Shaping a nanobody against SpoVG

The target is the bacterial putative septation protein SpoVG, and the binder is a 119-residue nanobody. All structures here are modelled, so every effect on binding is a prediction, not a measurement.

Target sequence: MKITEVKVYPSREGGRLKAYATIVFENSFIVRDLKVIEGHKGLFVSMPSRRRKDGSFRDIVHPLNSETRKMIEDMIIQEYERAQSSGDFASLKEDNQ

Starting nanobody: QVQLVESGGGLVQAGGSLRLSCGASGTDDFIFDMGWYRQASGKQRELVASIQIDGEKFYADSVKGRFTISRDNAKNTVYLQMNSLKPEDTAVYYCKATVYYDYEHYDYWGQGTQVTVSS

Predicted complex (target, then binder):
Amino acid sequence: MKITEVKVYPSREGGRLKAYATIVFENSFIVRDLKVIEGHKGLFVSMPSRRRKDGSFRDIVHPLNSETRKMIEDMIIQEYERAQSSGDFASLKEDNQ
Amino acid sequence: QVQLVESGGGLVQAGGSLRLSCGASGTDDFIFDMGWYRQASGKQRELVASIQIDGEKFYADSVKGRFTISRDNAKNTVYLQMNSLKPEDTAVYYCKATVYYDYEHYDYWGQGTQVTVSS
């Protein structure tokens, strides 16, 4: 399973939330609302999640194995670092929702 | 272990204001969401307000327009400004933090702070 596109959007909230991300698999399947986060061991990526009525959260899209998790994280973090150094982030209006 | 310390509770007359604070310590992990729940005597604990790391907020209908939640992500601290307090707001207020670690959301709770609104 191949990631064919990664877009990274800067966060305006500051702090540990650095960016939002969108990925496309096989030019055919899109995942939105991933987040690039600064943890104590460096950057990592959180998956899309939903808030339930009682305030609890569940991931609604996530990798099923560590190899796939690492692939997704590495590709998103690499794109974040490229965009940060070049100033070439994706437009927030294209993925503002 | 994540520890949550609430402050700012107390006794106030109806129409008054209080500001609750809750600081989280004891984790290097990511705190995805912070919020406030309350439990009145003889009732179930209910969600009052919460705020995610990206600033997205939730308010219960009973407090909309009167309560304001805010978050200082650098300090892992959440605040609840409670205005126009009513006797019905009397409850123990609990802070909750949701930590995201290894694909899981883990909820941690404070010990609670009493808010009493006299008529």

At the outset, the nanobody has no reliable placement on SpoVG. Each trial alters the working design, the best so far, and is compared with it. Numbering runs sequentially along each chain rather than following an antibody scheme. Replacements always belong to the binder, whose binding loops are CDR1, CDR2 and CDR3.

Problem 1. What does Y103P do in CDR3?

Solution. It is predicted to be harmful. Proline removes an aromatic ring and constrains the backbone, but neither version docks reliably, so contacts cannot explain the result.

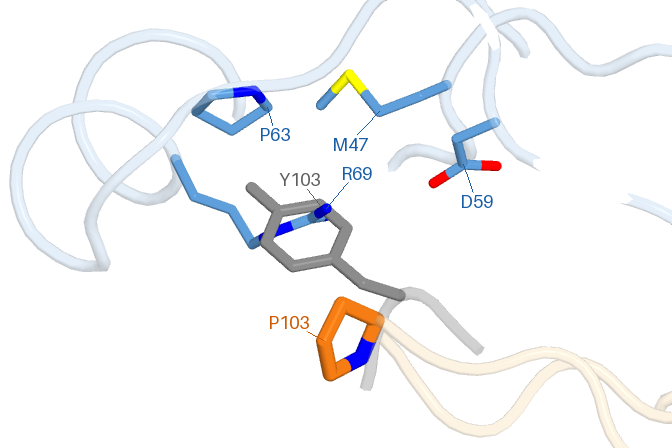
Y103P near target Asp59 and Arg69, with the old side chain gray, the new one orange and target residues blue. Dashes in these pictures mark polar contacts in a single prediction; the text follows the consensus of the predictions, so the two can differ.

Problem 2. How does D54E in CDR2 fare?

Solution. Binding becomes less likely, by the model. The acidic side chain grows by one carbon, and the placement remains too uncertain to interpret.

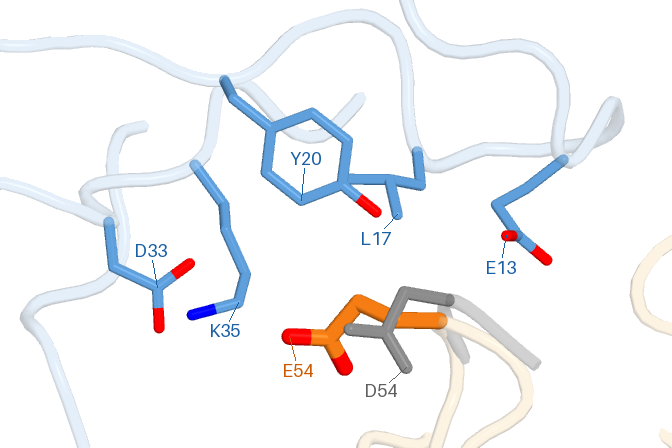
D54E with target Leu17, Tyr20 and Lys35.

Problem 3. What follows from D33L in CDR1 with Y103T and D107I in CDR3?

Solution. The combination is expected to hurt. Two negative charges and a ring disappear without a dependable pose emerging. The starting sequence remains the working design.

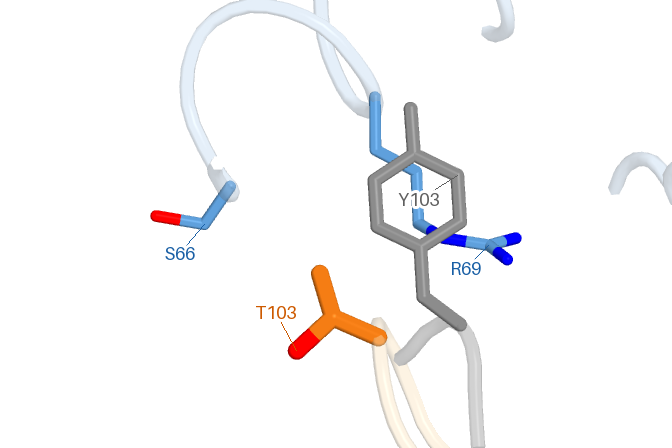
Y103T near target Ser66 and Arg69, with the old binder overlaid on the new pose.

Problem 4. What happens with H105Y in CDR3?

Solution. The modelled interaction gets stronger, and a credible pose appears. Tyr105 lies against target Phe57, Arg58 and Asp59 and hydrogen bonds to Asp59. Its larger ring and hydroxyl probably suit this mix of aromatic and charged neighbours. H105Y enters the working design.

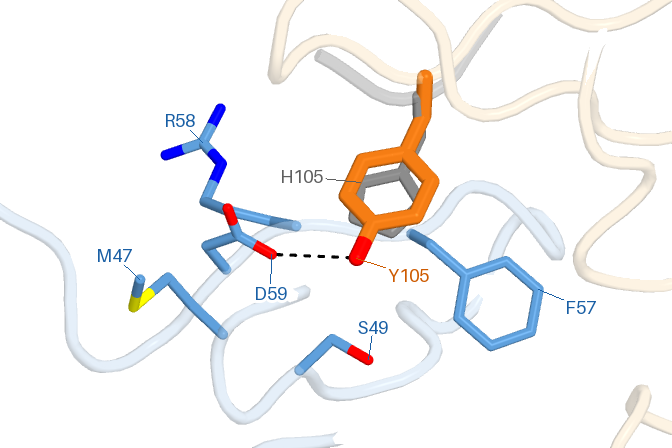
H105Y with target Phe57, Arg58 and Asp59.

Problem 5. How does Q52A in CDR2 compare?

Solution. This replacement is predicted to be harmful. Gln52 rests on target Phe57, and with alanine the pose becomes uncertain, suggesting that the interface needs that support at this stage.

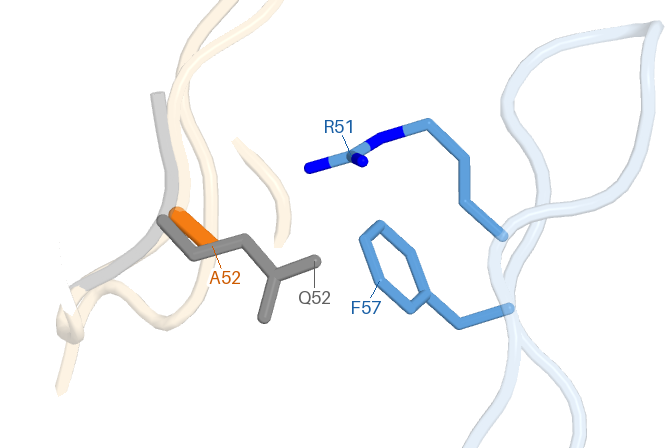
Q52A with target Arg51 and Phe57.

Problem 6. What comes of F32N in CDR1 with Y103F and Y105N in CDR3?

Solution. The design is far less likely to bind, by the model, and no longer docks reliably. Previously, Phe32 met target Phe57, Tyr103 met target Arg69, and Tyr105 covered target residues 57 to 59. Losing two rings may matter most, but the effects cannot be separated.

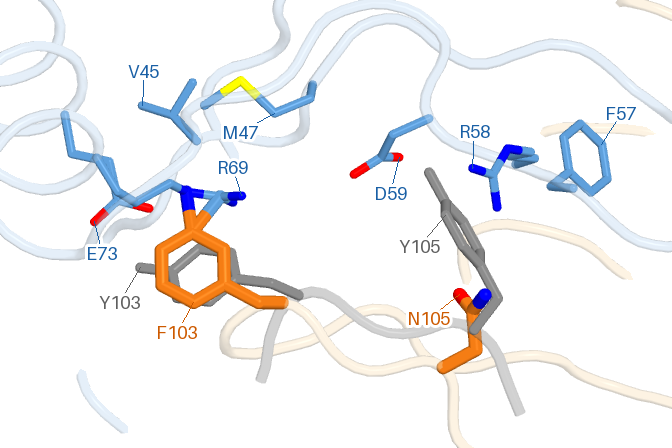
Y105N and Y103F with target Phe57, Asp59 and Arg69.

Problem 7. What about F30L and F32K in CDR1 with F58Q in CDR2?

Solution. These are expected to hurt badly. The three phenylalanines contacted target Ile37 and Phe44, Phe57, and Arg51, respectively. Without them no convincing pose survives, perhaps because so much aromatic surface goes at once.

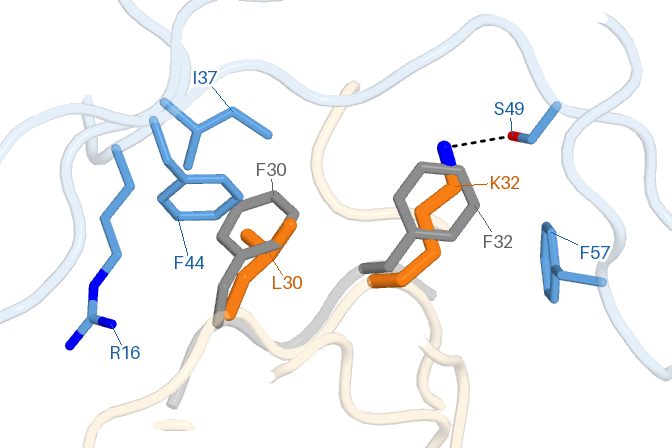
F30L and F32K with target Ile37, Phe44 and Phe57.

Problem 8. How do S50D in CDR2 and T98F and D107S in CDR3 fare together?

Solution. The modelled interaction gets much weaker, and the placement becomes unreliable. Ser50 and Asp107 only grazed target Arg51 and Ser56, while Thr98 sat against target Phe57. A bulky ring at 98 might crowd that spot, though it is not tested alone.

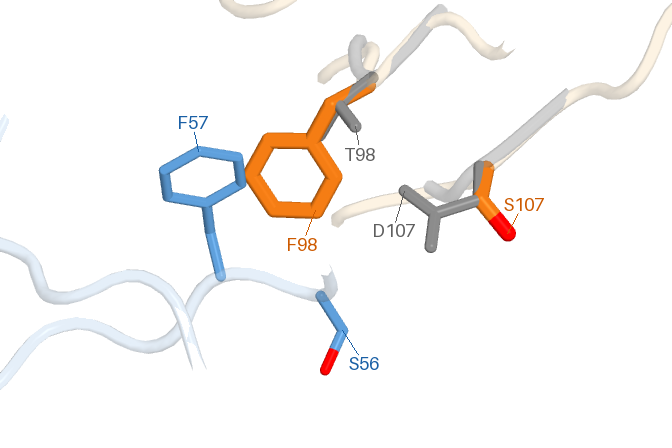
T98F and D107S near target Ser56 and Phe57, with the variant overlaid on the earlier pose.

Problem 9. What results from F32W in CDR1 with I53F and F58Y in CDR2?

Solution. Binding is far more likely, by the model. Trp32 keeps target Phe57 and adds Ile37 and Ser46. Where Ile53 brushed target Leu17, Phe53 presses against both Leu17 and Ile37. Tyr58 eases away from target Arg51, which gains a hydrogen bond from binder Gln52, and binder Asp54 and Thr98 lose contacts. Larger rings plausibly cover the hydrophobic surface better, but the credit is shared. All three join the working design.

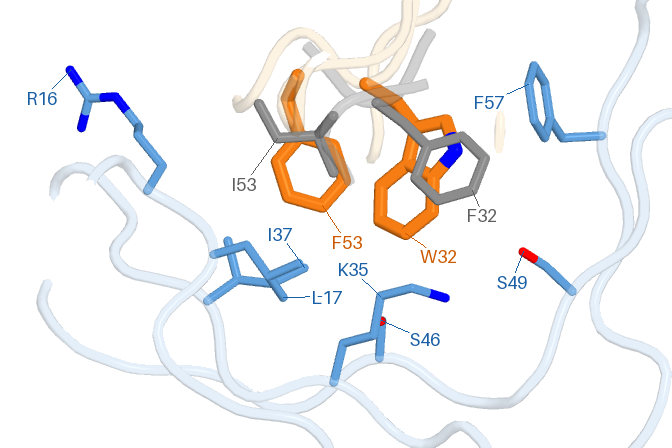
F32W and I53F with target Leu17, Ile37, Ser46 and Phe57.

Problem 10. What is the effect of D33S, Y58H and Y100Q, one in each loop?

Solution. The set is predicted to be harmful. Ser33 loses the aspartate's salt bridge to target Arg51, although His58 hydrogen bonds there. Gln100 retains target Phe44 and bonds to Ser46. The pose shifts, and CDR1 gains polar links to target Arg16 and His40 while binder Phe30 and Trp32 lose packing. The new bonds apparently do not repay the losses.

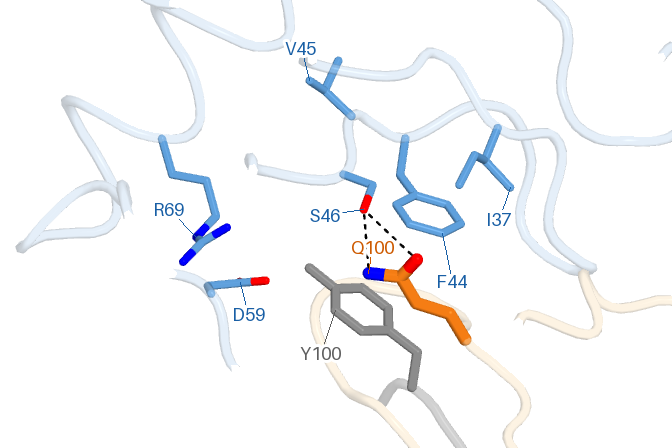
Y100Q with target Phe44 and Ser46.

Problem 11. What does Q52A do in the present working design?

Solution. This time it is predicted to be harmless, with no real gain, and Gln52 stays. Alanine gives up the hydrogen bond to target Arg51 and the contact with Phe57, while binder Tyr58 settles against Arg51. The interface may now have enough support elsewhere.

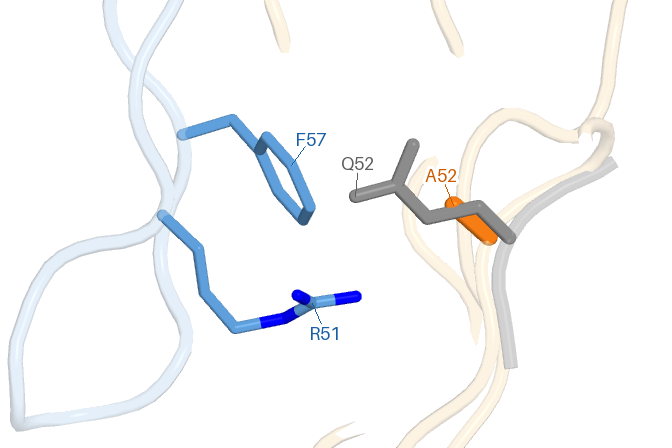
Q52A beside target Arg51 and Phe57.

Problem 12. How do D28N in CDR1 and Y100F and Y105H in CDR3 perform?

Solution. The modelled interaction weakens sharply. Asn28 engages target Arg16 and His40, and Phe100 adds target Ser46 to Phe44. However, His105 keeps only target Phe57, losing Arg58 and the Asp59 hydrogen bond, and binder Trp32 and Phe53 leave target Ile37. Given trial 4, the reversal at 105 probably contributes.

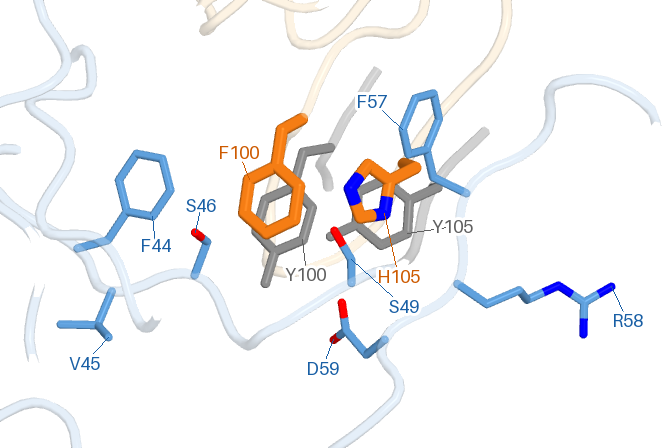
Y105H and Y100F with target Phe44, Phe57 and Asp59.

Problem 13. What does D54W do in CDR2?

Solution. It is expected to hurt considerably. Tryptophan keeps the aspartate's contact with target Leu17 and adds Lys35, while binder Gln52 loses its bond to target Arg51. These contacts explain little, though removing a negative charge near Lys35 could be costly.

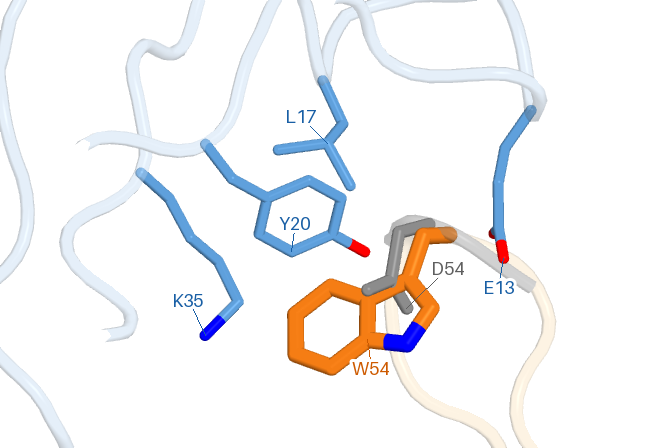
D54W with target Leu17 and Lys35.

Problem 14. What happens with F30L and D33A in CDR1 plus D107E in CDR3?

Solution. Together they are predicted to be helpful. Leu30 keeps target Arg16 and Ile37 but releases Phe44. Ala33 stays on target Phe57 without the Arg51 salt bridge, and Glu107, like the aspartate, just skims target Ser56. Binder Tyr58 moves onto target Arg51, while binder Trp32, Gln52 and Asp54 each lose an interaction. The contacts offer no clear reason for the gain. All three are carried forward.

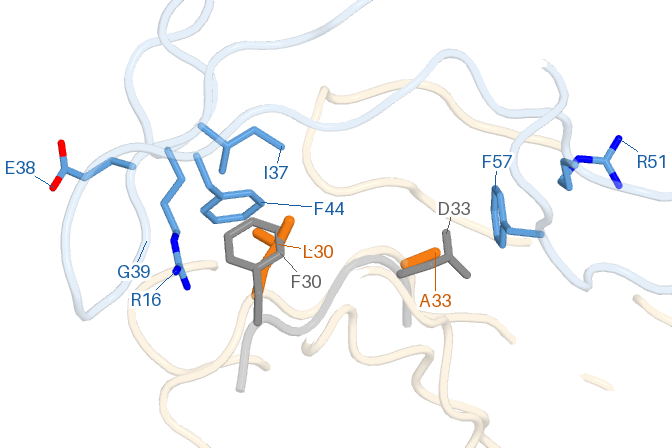
F30L and D33A with target Arg16, Ile37, Arg51 and Phe57.

Problem 15. What follows from L30Q in CDR1 with Q52D and F53Y in CDR2?

Solution. The model makes binding much less likely. Gln30 only brushes target Arg16, Leu17 and Ile37, and Tyr53 keeps target Leu17 and Lys35 but loses Ile37. Target Arg51 gains a salt bridge from binder Asp52 and a hydrogen bond from Ser50, which seemingly cannot offset the looser hydrophobic packing.

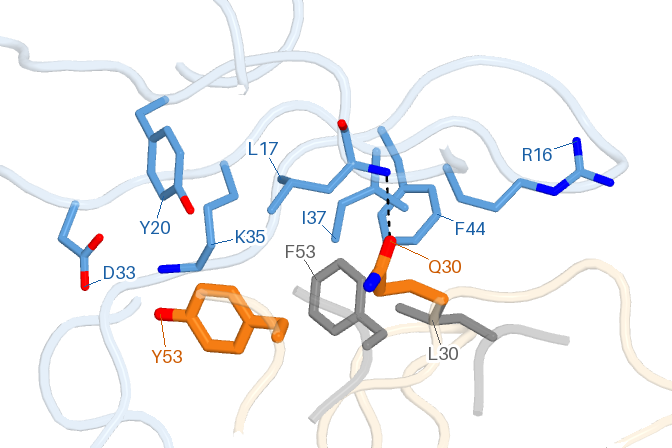
F53Y and L30Q with target Leu17, Lys35 and Ile37.

Problem 16. How does Y100A in CDR3 fare?

Solution. It is predicted to be very harmful. Tyrosine lay against target Phe44, which alanine hardly reaches. Binder Trp32, Phe53 and Tyr105 also lose contacts, despite new ones to target His40 and Lys35. The ring probably braces the wider interface.

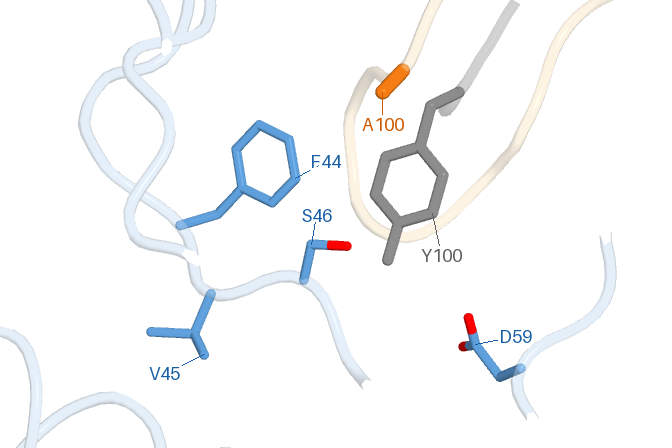
Y100A with target Phe44 and Ser46.

Problem 17. What does L30R do in CDR1?

Solution. The modelled interaction becomes far weaker. Arginine abandons target Arg16 and Ile37 for Phe44 and a salt bridge with Glu73, and binder Arg71 ends up near the like-charged target Arg16. Lost nonpolar packing and repulsion may outweigh the new ion pair.

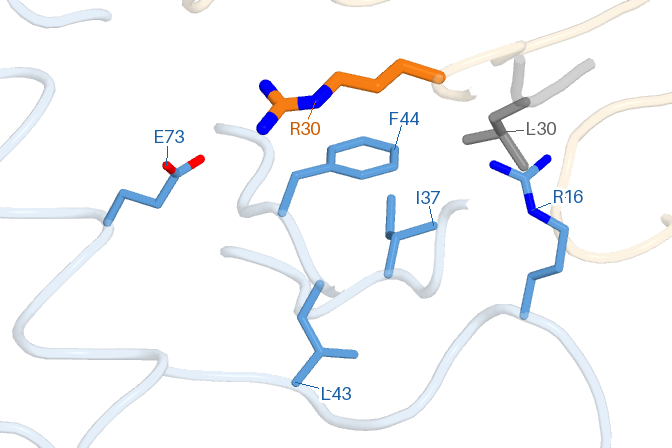
L30R with target Arg16, Ile37, Phe44 and Glu73.

The best design overall comes from trial 14 and carries F30L, F32W, D33A, I53F, F58Y, H105Y and D107E. It has a confidently modelled interface and is predicted to be far more likely to bind than the start.

Final nanobody: QVQLVESGGGLVQAGGSLRLSCGASGTDDLIWAMGWYRQASGKQRELVASIQFDGEKYYADSVKGRFTISRDNAKNTVYLQMNSLKPEDTAVYYCKATVYYDYEYYEYWGQGTQVTVSS

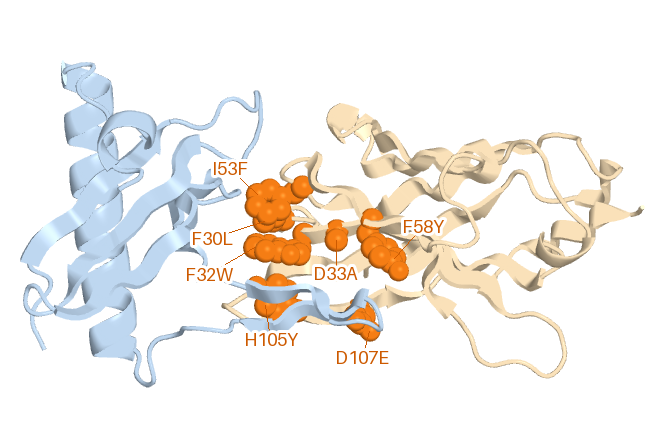
The final complex, with SpoVG pale blue, the binder pale orange and side chains that differ from the start as orange spheres.

Against SpoVG, the predictions favor aromatic and hydrophobic coverage of the target's strands. The clearest evidence supports tyrosine at binder position 105, against target Phe57 to Asp59, and at 100, against target Phe44. Tryptophan at 32 over target Ser46 and Phe57, phenylalanine at 53 by target Leu17, Lys35 and Ile37, and nonpolar leucine at 30 by target Arg16 and Ile37 are also favored, though each arrives in a group.

Around this core, binder Ala33 and Gln52 meet target Phe57, while Tyr58 and Tyr103 lie against target Arg51 and Arg69. Binder Tyr37, in the framework, and Lys96 hydrogen bond to the backbone of target Asp54 and Gly55.

The predictions favor keeping aspartate at binder position 54 and avoiding arginine at 30 or alanine at 100. They also discourage trading hydrophobic packing for extra salt bridges or hydrogen bonds.